Biochemist: The target is a nicotinamidase-related amidase from Actinomycetes, possibly just one domain: MTHTDRVGTTTLLEIDWQNWIADIGHDRSAADRAREVRHAARVRGWPVVCTRYLSRDPADQPRFDPDSPAASFLTGLGPEPGDPVVTKHDRDIFDVPETASVLARLGTDRLVLTGVMTDHGVALAARAAAARGLAVTVVADACAATSAGAHDDTLAGLRAAGAQVLGTAELVSR

The starting binder is a nanobody, numbered sequentially along its chain: QVQLQESGGGLVQAGGSLRLSCAASGSISEINDMGWYRQAPGKQREFVAISGRTSILYAGSVKGRFTISRDNAKNTVYLQMNSLEPEDTAVYYCNVLAYPDNYWGQGTQVTVSA

Modelled complex:
Amino acid sequence: MTHTDRVGTTTLLEIDWQNWIADIGHDRSAADRAREVRHAARVRGWPVVCTRYLSRDPADQPRFDPDSPAASFLTGLGPEPGDPVVTKHDRDIFDVPETASVLARLGTDRLVLTGVMTDHGVALAARAAAARGLAVTVVADACAATSAGAHDDTLAGLRAAGAQVLGTAELVSR
Amino acid sequence: QVQLQESGGGLVQAGGSLRLSCAASGSISEINDMGWYRQAPGKQREFVAISGRTSILYAGSVKGRFTISRDNAKNTVYLQMNSLEPEDTAVYYCNVLAYPDNYWGQGTQVTVSA
């Protein structure tokens, strides 16, 4: 049973909620907010897509070895059965052709972003999604960057570029 | 930029100990990890130990014998190497991660004779 008007599908895209990356973020409580956003997404029937960053740089071993605990998803932020997972080796998930295919198959009109890092993978995904005509929402307190300053500056830039930037509480109350 | 200087390498008999140190200087943003890698002749560079914000990681081959530590006030990382074996012979490289950038030292030779 779908609505007959042009109400699009909202997809939650969770960027790189992996143990090591989350640990170096400026706000370690952002993962708790991301879990709240995921719960709300499940209740609303929004598809959830997880990304995984696996650097190919030898200097990043063992942090990004697929068998390393450092590269594993945080509890409660990994894929459940049926959740798409897109693996990237560079920062921008939209450089991976599978990303566009997954979102198209899901009928995605709006992308809601949580993840790490705000100023790297999240920002790149937000900008790339907007360039492709998707509406973009970034959940500010469910993202973390290398510093609070980088976080705030990046979000201000994304807002100025047309992304919706809001908190978990606001998102969940809609 | 960031300059890294290793010291403490040398020649030691099997069963001996060495302590490596690496001081980071220059324009350093927030350092996330400091660590050690090594490269034996004809081999690829391999991970030895990393000291991160909340955790310390060791390669399986050195666990129990090597201890990493750091002095954040001096931006210096140390590697205490005990019970050295000939297979520990390598050039040891200091690594500093200030995400997303990795910085490397010039290396210090460790040679363990039988």

Structural biologist: Every structure and effect here comes from comparing computed interfaces, not from measurement.

Biochemist: Do Asn95→Phe and Asn102→Trp, both in the binder's CDR3, hurt binding?

Structural biologist: Yes, predicted binding suffers badly. Originally, Asn95 grazes the target's Arg63, while Asn102 rests on target Ala59 and hydrogen-bonds to Asp60. The variant has no reliable docking position. Large aromatics may crowd this polar patch, but either mutation could be responsible.

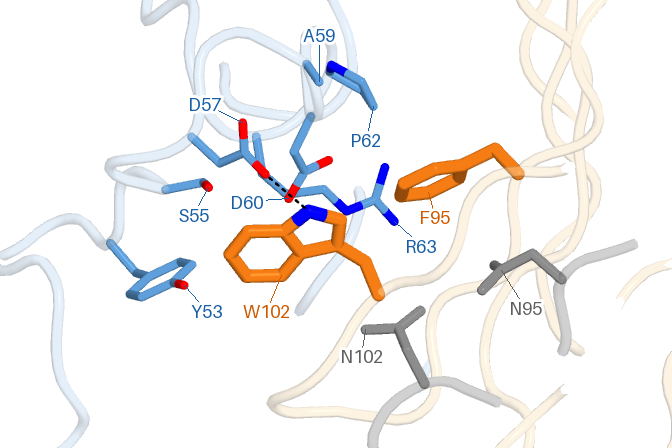
Asn95→Phe and Asn102→Trp near target Ala59, Asp60 and Arg63, with old side chains gray, new ones orange and target residues blue. Throughout, dashed lines are the polar contacts of just the one model drawn; the text follows the consensus of the predictions, so the two can differ.

Biochemist: Tell me whether Tyr99→Leu with Pro100→Phe, also in CDR3, affects binding.

Structural biologist: It seems to: modelled binding weakens sharply. Tyr99 normally nestles among the target's Trp20, Ile24, Met117, His120 and Thr146 and hydrogen-bonds to Arg91, while Pro100 lies against Arg91 and His120. With both replaced, the binder's placement becomes uncertain. Leucine may underfill that pocket, or phenylalanine may disturb the loop.

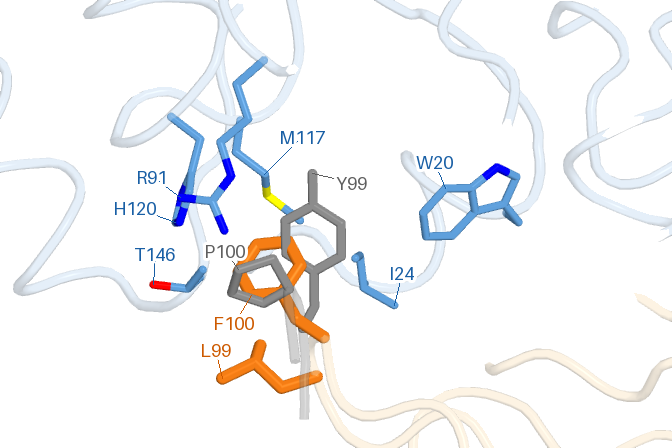
Tyr99→Leu and Pro100→Phe beside target Trp20, Ile24, Arg91 and His120.

Biochemist: Does the variant with Glu30→His in CDR1 and Tyr99→Asp hold on more tightly?

Structural biologist: Seemingly not; its predicted grip loosens greatly, and no convincing complex emerges. Glu30 only brushes the target's Thr146, whereas Tyr99 has extensive contacts. I suspect the small, charged aspartate in a largely hydrophobic pocket, though this pair cannot establish that.

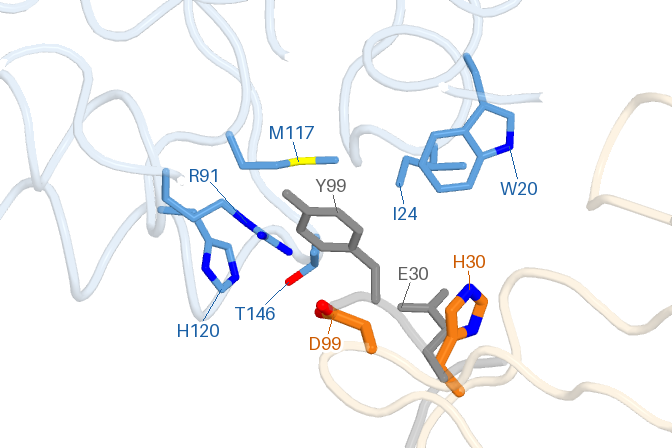
Glu30→His and Tyr99→Asp, with the variant laid onto the earlier design's pose, near target Trp20, Met117 and Thr146.

Biochemist: Up, down or flat: how does Pro100→Tyr alone affect binding?

Structural biologist: Far down, by prediction. Proline fits against the target's Arg91 and His120, but with tyrosine there is no trustworthy pose. Proline restricts the backbone, so it may hold CDR3 in a shape that presents its neighbour Tyr99 to the pocket.

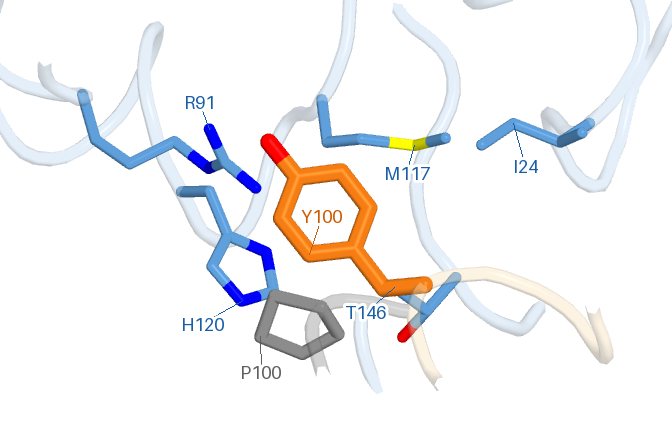
Pro100→Tyr beside target Arg91 and His120.

Biochemist: What's the effect of Ile50→Gly in CDR2?

Structural biologist: Negative, in the prediction. Ile50 makes only glancing contact with the target's helical Gln61, Pro62 and Arg63, yet the glycine variant cannot be placed with confidence. Such light contacts hardly explain that; perhaps isoleucine supports the nanobody's own binding face.

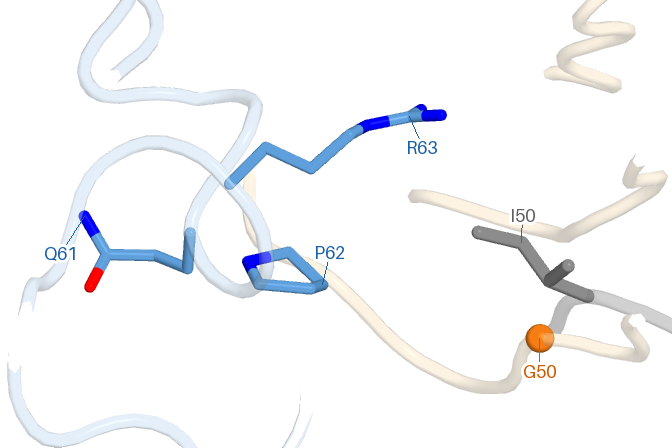
Ile50→Gly opposite target Gln61, Pro62 and Arg63.

Biochemist: Does Glu30→Gly hurt binding?

Structural biologist: No, it is predicted to help. Glutamate's faint touch on target Thr146 disappears, and glycine has no steady partner. Elsewhere, the binder's framework Tyr37 trades hydrogen bonds to the backbone of target Ala59 and Gln61 for packing and a hydrogen bond with Asp60. Binder Arg45 settles on Ala59, while binder Thr54 stops packing against target Asp23. These exchanges don't clearly explain the gain, but this design becomes the template, the best so far, on which further mutations are made.

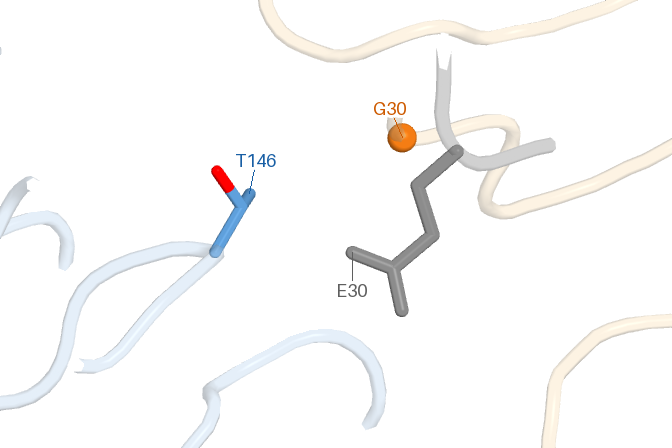
Glu30→Gly near target Thr146.

Biochemist: Tell me whether Gly52→Pro in CDR2, together with Tyr99→Phe, affects binding.

Structural biologist: It seems to: computed binding weakens. Position 52 just skims the target's Asp23 either way, and phenylalanine keeps tyrosine's packing partners, so the contacts offer no explanation. Proline might strain CDR2, or the missing hydroxyl might matter.

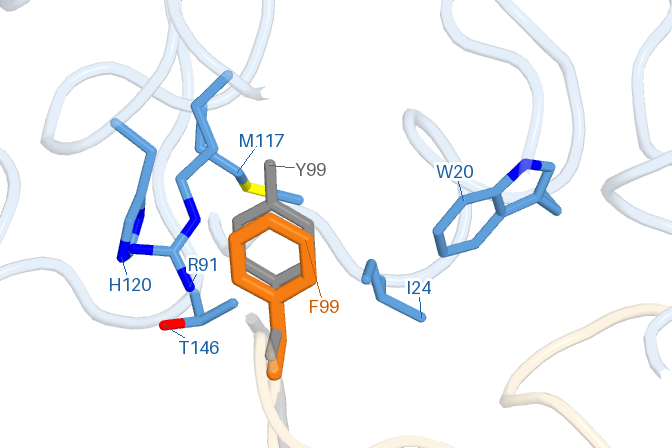
Tyr99→Phe among target Trp20, Ile24, Met117, His120 and Thr146.

Biochemist: Does the Arg53→Lys variant, changed in CDR2, hold on more tightly?

Structural biologist: Seemingly not; its modelled grip stays similar. Both residues hydrogen-bond through their backbone to the target's Asp23, bond to the backbone of Gly25, and sit near the like-charged Arg28. Lysine gives up packing on Ile24 and Arg28 and a bond to Ile24's backbone, but packs against Asp23. That looks like an even trade, and the template keeps arginine.

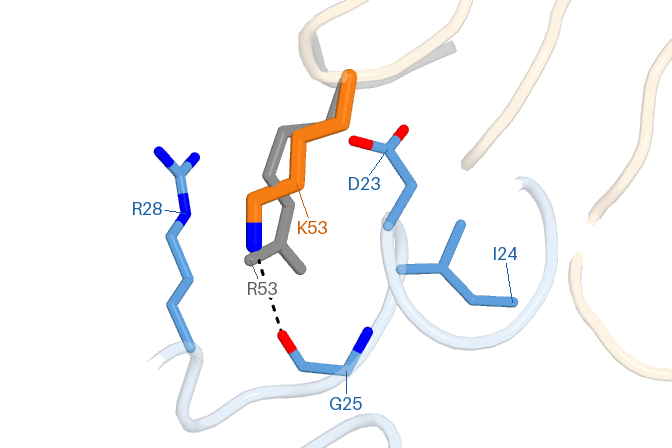
Arg53→Lys beside target Asp23, Ile24, Gly25 and Arg28.

Biochemist: Up, down or flat for Arg53→Thr with Pro100→Asp?

Structural biologist: Steeply down in the prediction, with no dependable binding arrangement. Threonine is probably too short to reproduce arginine's bonds to the backbone of target Ile24 and Gly25. Aspartate replaces the proline that sits against target Arg91 and His120. Since replacing that proline alone has already proved costly, this says little about threonine.

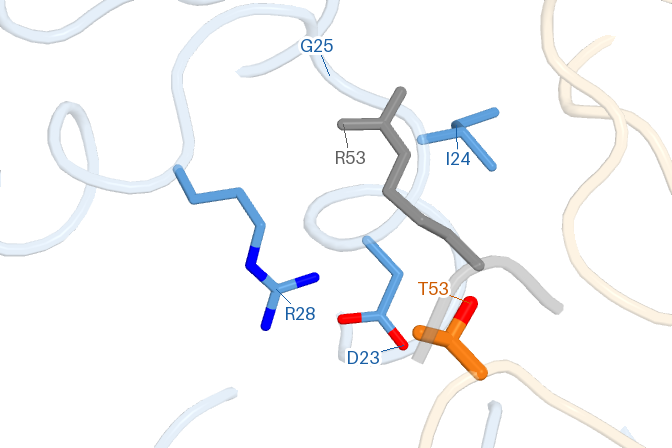
Arg53→Thr near target Asp23, Ile24, Gly25 and Arg28.

Biochemist: What does Ser55→Leu in CDR2 do to binding?

Structural biologist: Positive, and the predicted effect is large. Serine scarcely reaches the target's Asp23. Leucine packs against Trp20, Asp23 and Ala70, and its backbone hydrogen-bonds to Asp23. Binder Arg53 also gains packing on Asp23, although Arg45 loses its contact with target Ala59. Leucine probably covers a nonpolar patch between helix and loop that serine leaves open. This becomes the template.

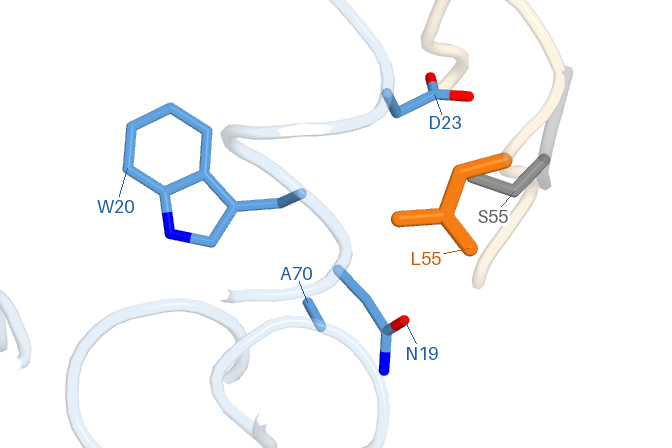
Ser55→Leu beside target Trp20, Asp23 and Ala70.

Biochemist: Does Leu97→Glu in CDR3 hurt binding?

Structural biologist: Yes, it is expected to hurt considerably. Leucine rests on the target's Trp20. Glutamate touches both Trp20 and Arg63, but forms no salt bridge. Binder Arg45 and Ile50 gain packing on target Ala59 and Pro62 respectively, while Tyr99 loses target Thr146. Burying an uncompensated charge against tryptophan probably costs more than the added contacts return.

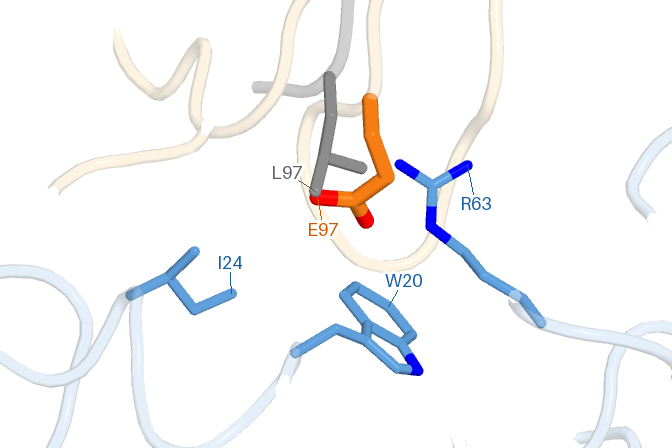
Leu97→Glu beside target Trp20 and Arg63.

Biochemist: Tell me whether Leu55→Phe with Pro100→Met affects binding.

Structural biologist: It seems to: predicted binding falls steeply, and the docking is unresolved. The template has Leu55 against target Trp20, Asp23 and Ala70, and Pro100 against Arg91 and His120. Phenylalanine could be too bulky, but losing the proline might be enough by itself.

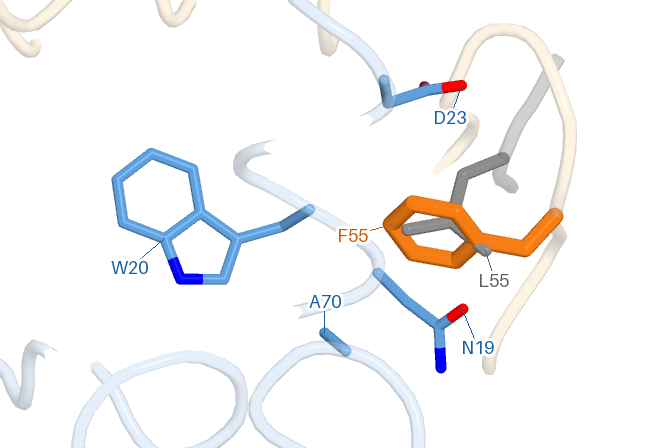
Leu55→Phe near target Trp20, Asp23 and Ala70.

Biochemist: Does the Pro100→Gln variant hold on more tightly?

Structural biologist: Seemingly not; its computed grip is much looser. Where proline packs on the target's Arg91 and His120, glutamine merely grazes Arg91. Tellingly, the neighbouring Tyr99 loses target Trp20, Ile24 and Met117. New contacts from binder Tyr37, Arg45 and Asn102, to target Pro62, Ala59 and Arg63 respectively, don't compensate. This supports the idea that proline positions the tyrosine.

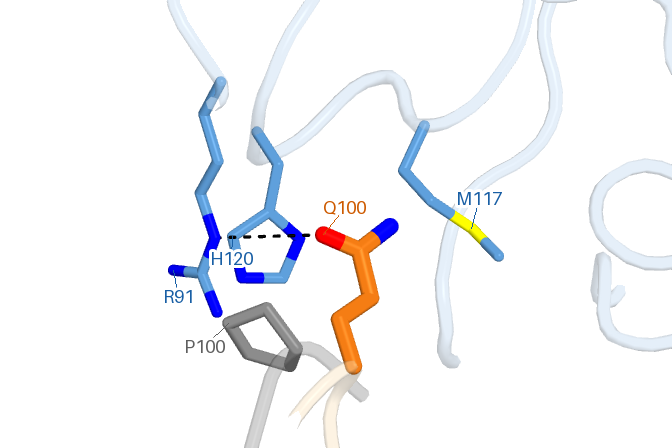
Pro100→Gln near target Arg91, Met117 and His120.

Biochemist: Up, down or flat for Asn32→Gly in CDR1 with Leu97→Met?

Structural biologist: Up, as modelled. Position 32 goes from packing on the target's Ile24 to hardly meeting it. Methionine keeps leucine's contact with Trp20 and also reaches Arg63. Glutamate touches those same residues, so any benefit here may depend on being uncharged. Glycine could also contribute, and neither mutation can be credited alone. Both enter the template.

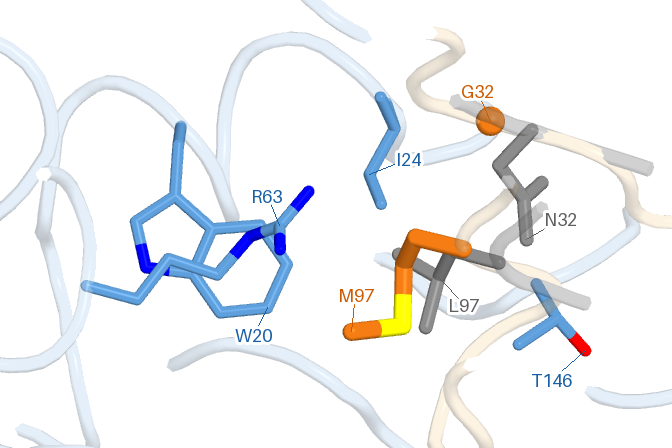
Asn32→Gly and Leu97→Met near target Trp20, Ile24 and Arg63.

Biochemist: What's the effect of Asp33→Glu in CDR1 with Tyr99→Glu?

Structural biologist: Negative, strongly so in the prediction. Glu33 keeps aspartate's salt bridge to the target's Arg63, avoids the like charge of Asp23 and packs on Trp20. Glu99 forms a salt bridge with target Arg91 and a hydrogen bond with His120, but abandons tyrosine's packing. Binder Pro100 also loses His120, while Ile50 gains target Pro62. The vacated pocket is the likelier cause, though the two mutations aren't separated.

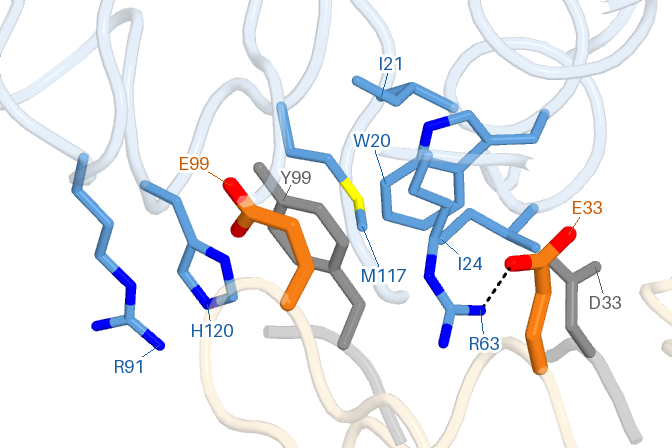
Asp33→Glu and Tyr99→Glu near target Trp20, Arg63, Arg91 and His120.

Biochemist: Does Tyr99→Asp on its own hurt binding?

Structural biologist: Yes, predicted binding drops a long way. Aspartate touches and hydrogen-bonds to the target's His120, but tyrosine's contacts with Trp20, Ile24, Met117 and Thr146 are gone. Binder Asn95 gains a hydrogen bond to target Arg63. Polar bonds apparently cannot replace the ring's broad packing.

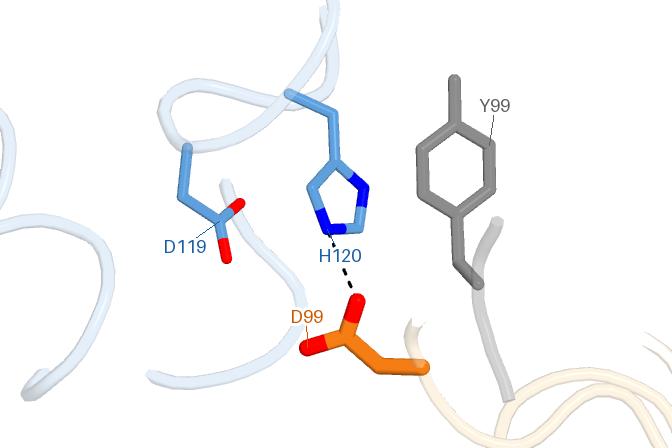
Tyr99→Asp, with the old binder laid onto the new pose, near target Asp119 and His120.

Biochemist: Which design comes out best overall?

Structural biologist: The template carrying Glu30→Gly, Asn32→Gly, Ser55→Leu and Leu97→Met. It is predicted to bind far better than the starting nanobody, with a confidently modelled interface.

Its sequence is: QVQLQESGGGLVQAGGSLRLSCAASGSISGIGDMGWYRQAPGKQREFVAISGRTLILYAGSVKGRFTISRDNAKNTVYLQMNSLEPEDTAVYYCNVMAYPDNYWGQGTQVTVSA

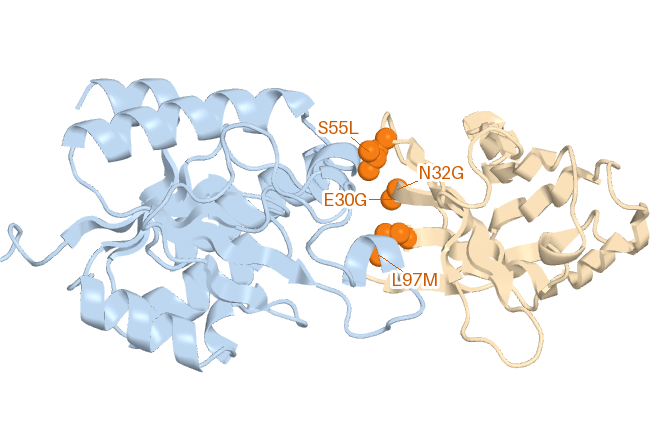
The whole final complex, with the target pale blue, the binder pale orange and side chains that differ from the start as orange spheres.

Biochemist: So what does this target want from a binder?

Structural biologist: The predictions favor nonpolar coverage around the target's Trp20, supplied by binder positions 55, 97 and 99. Leucine at 55 connects it with target Asp23 and Ala70. Position 97 suits an uncharged side chain such as methionine or leucine. Tyrosine at 99 fills the pocket extending to target Ile24, Met117, His120 and Thr146, and proline at 100 appears to hold it there.

Polar contacts surround that core. Binder Asp33 pairs with target Arg63, which binder Asn102 also hydrogen-bonds. Arginine or lysine at 53 bonds to the target's backbone at Gly25, and binder positions 53 to 55 all hydrogen-bond to target Asp23. The framework helps too, with Tyr37, Arg45 and Phe47 covering target Ala59, Asp60 and Pro62. Glycine is favored over glutamate at 30, for reasons the contacts leave unclear.

The predictions argue against acidic side chains at 97 or 99, replacing Pro100, and stripping Ile50 down to glycine. Aromatics at 55, 95 and 102 and proline at 52 are doubtful, though each appears only alongside another mutation. Above all, they favor preserving the hydrophobic packing, even when giving it up would add a salt bridge or hydrogen bond.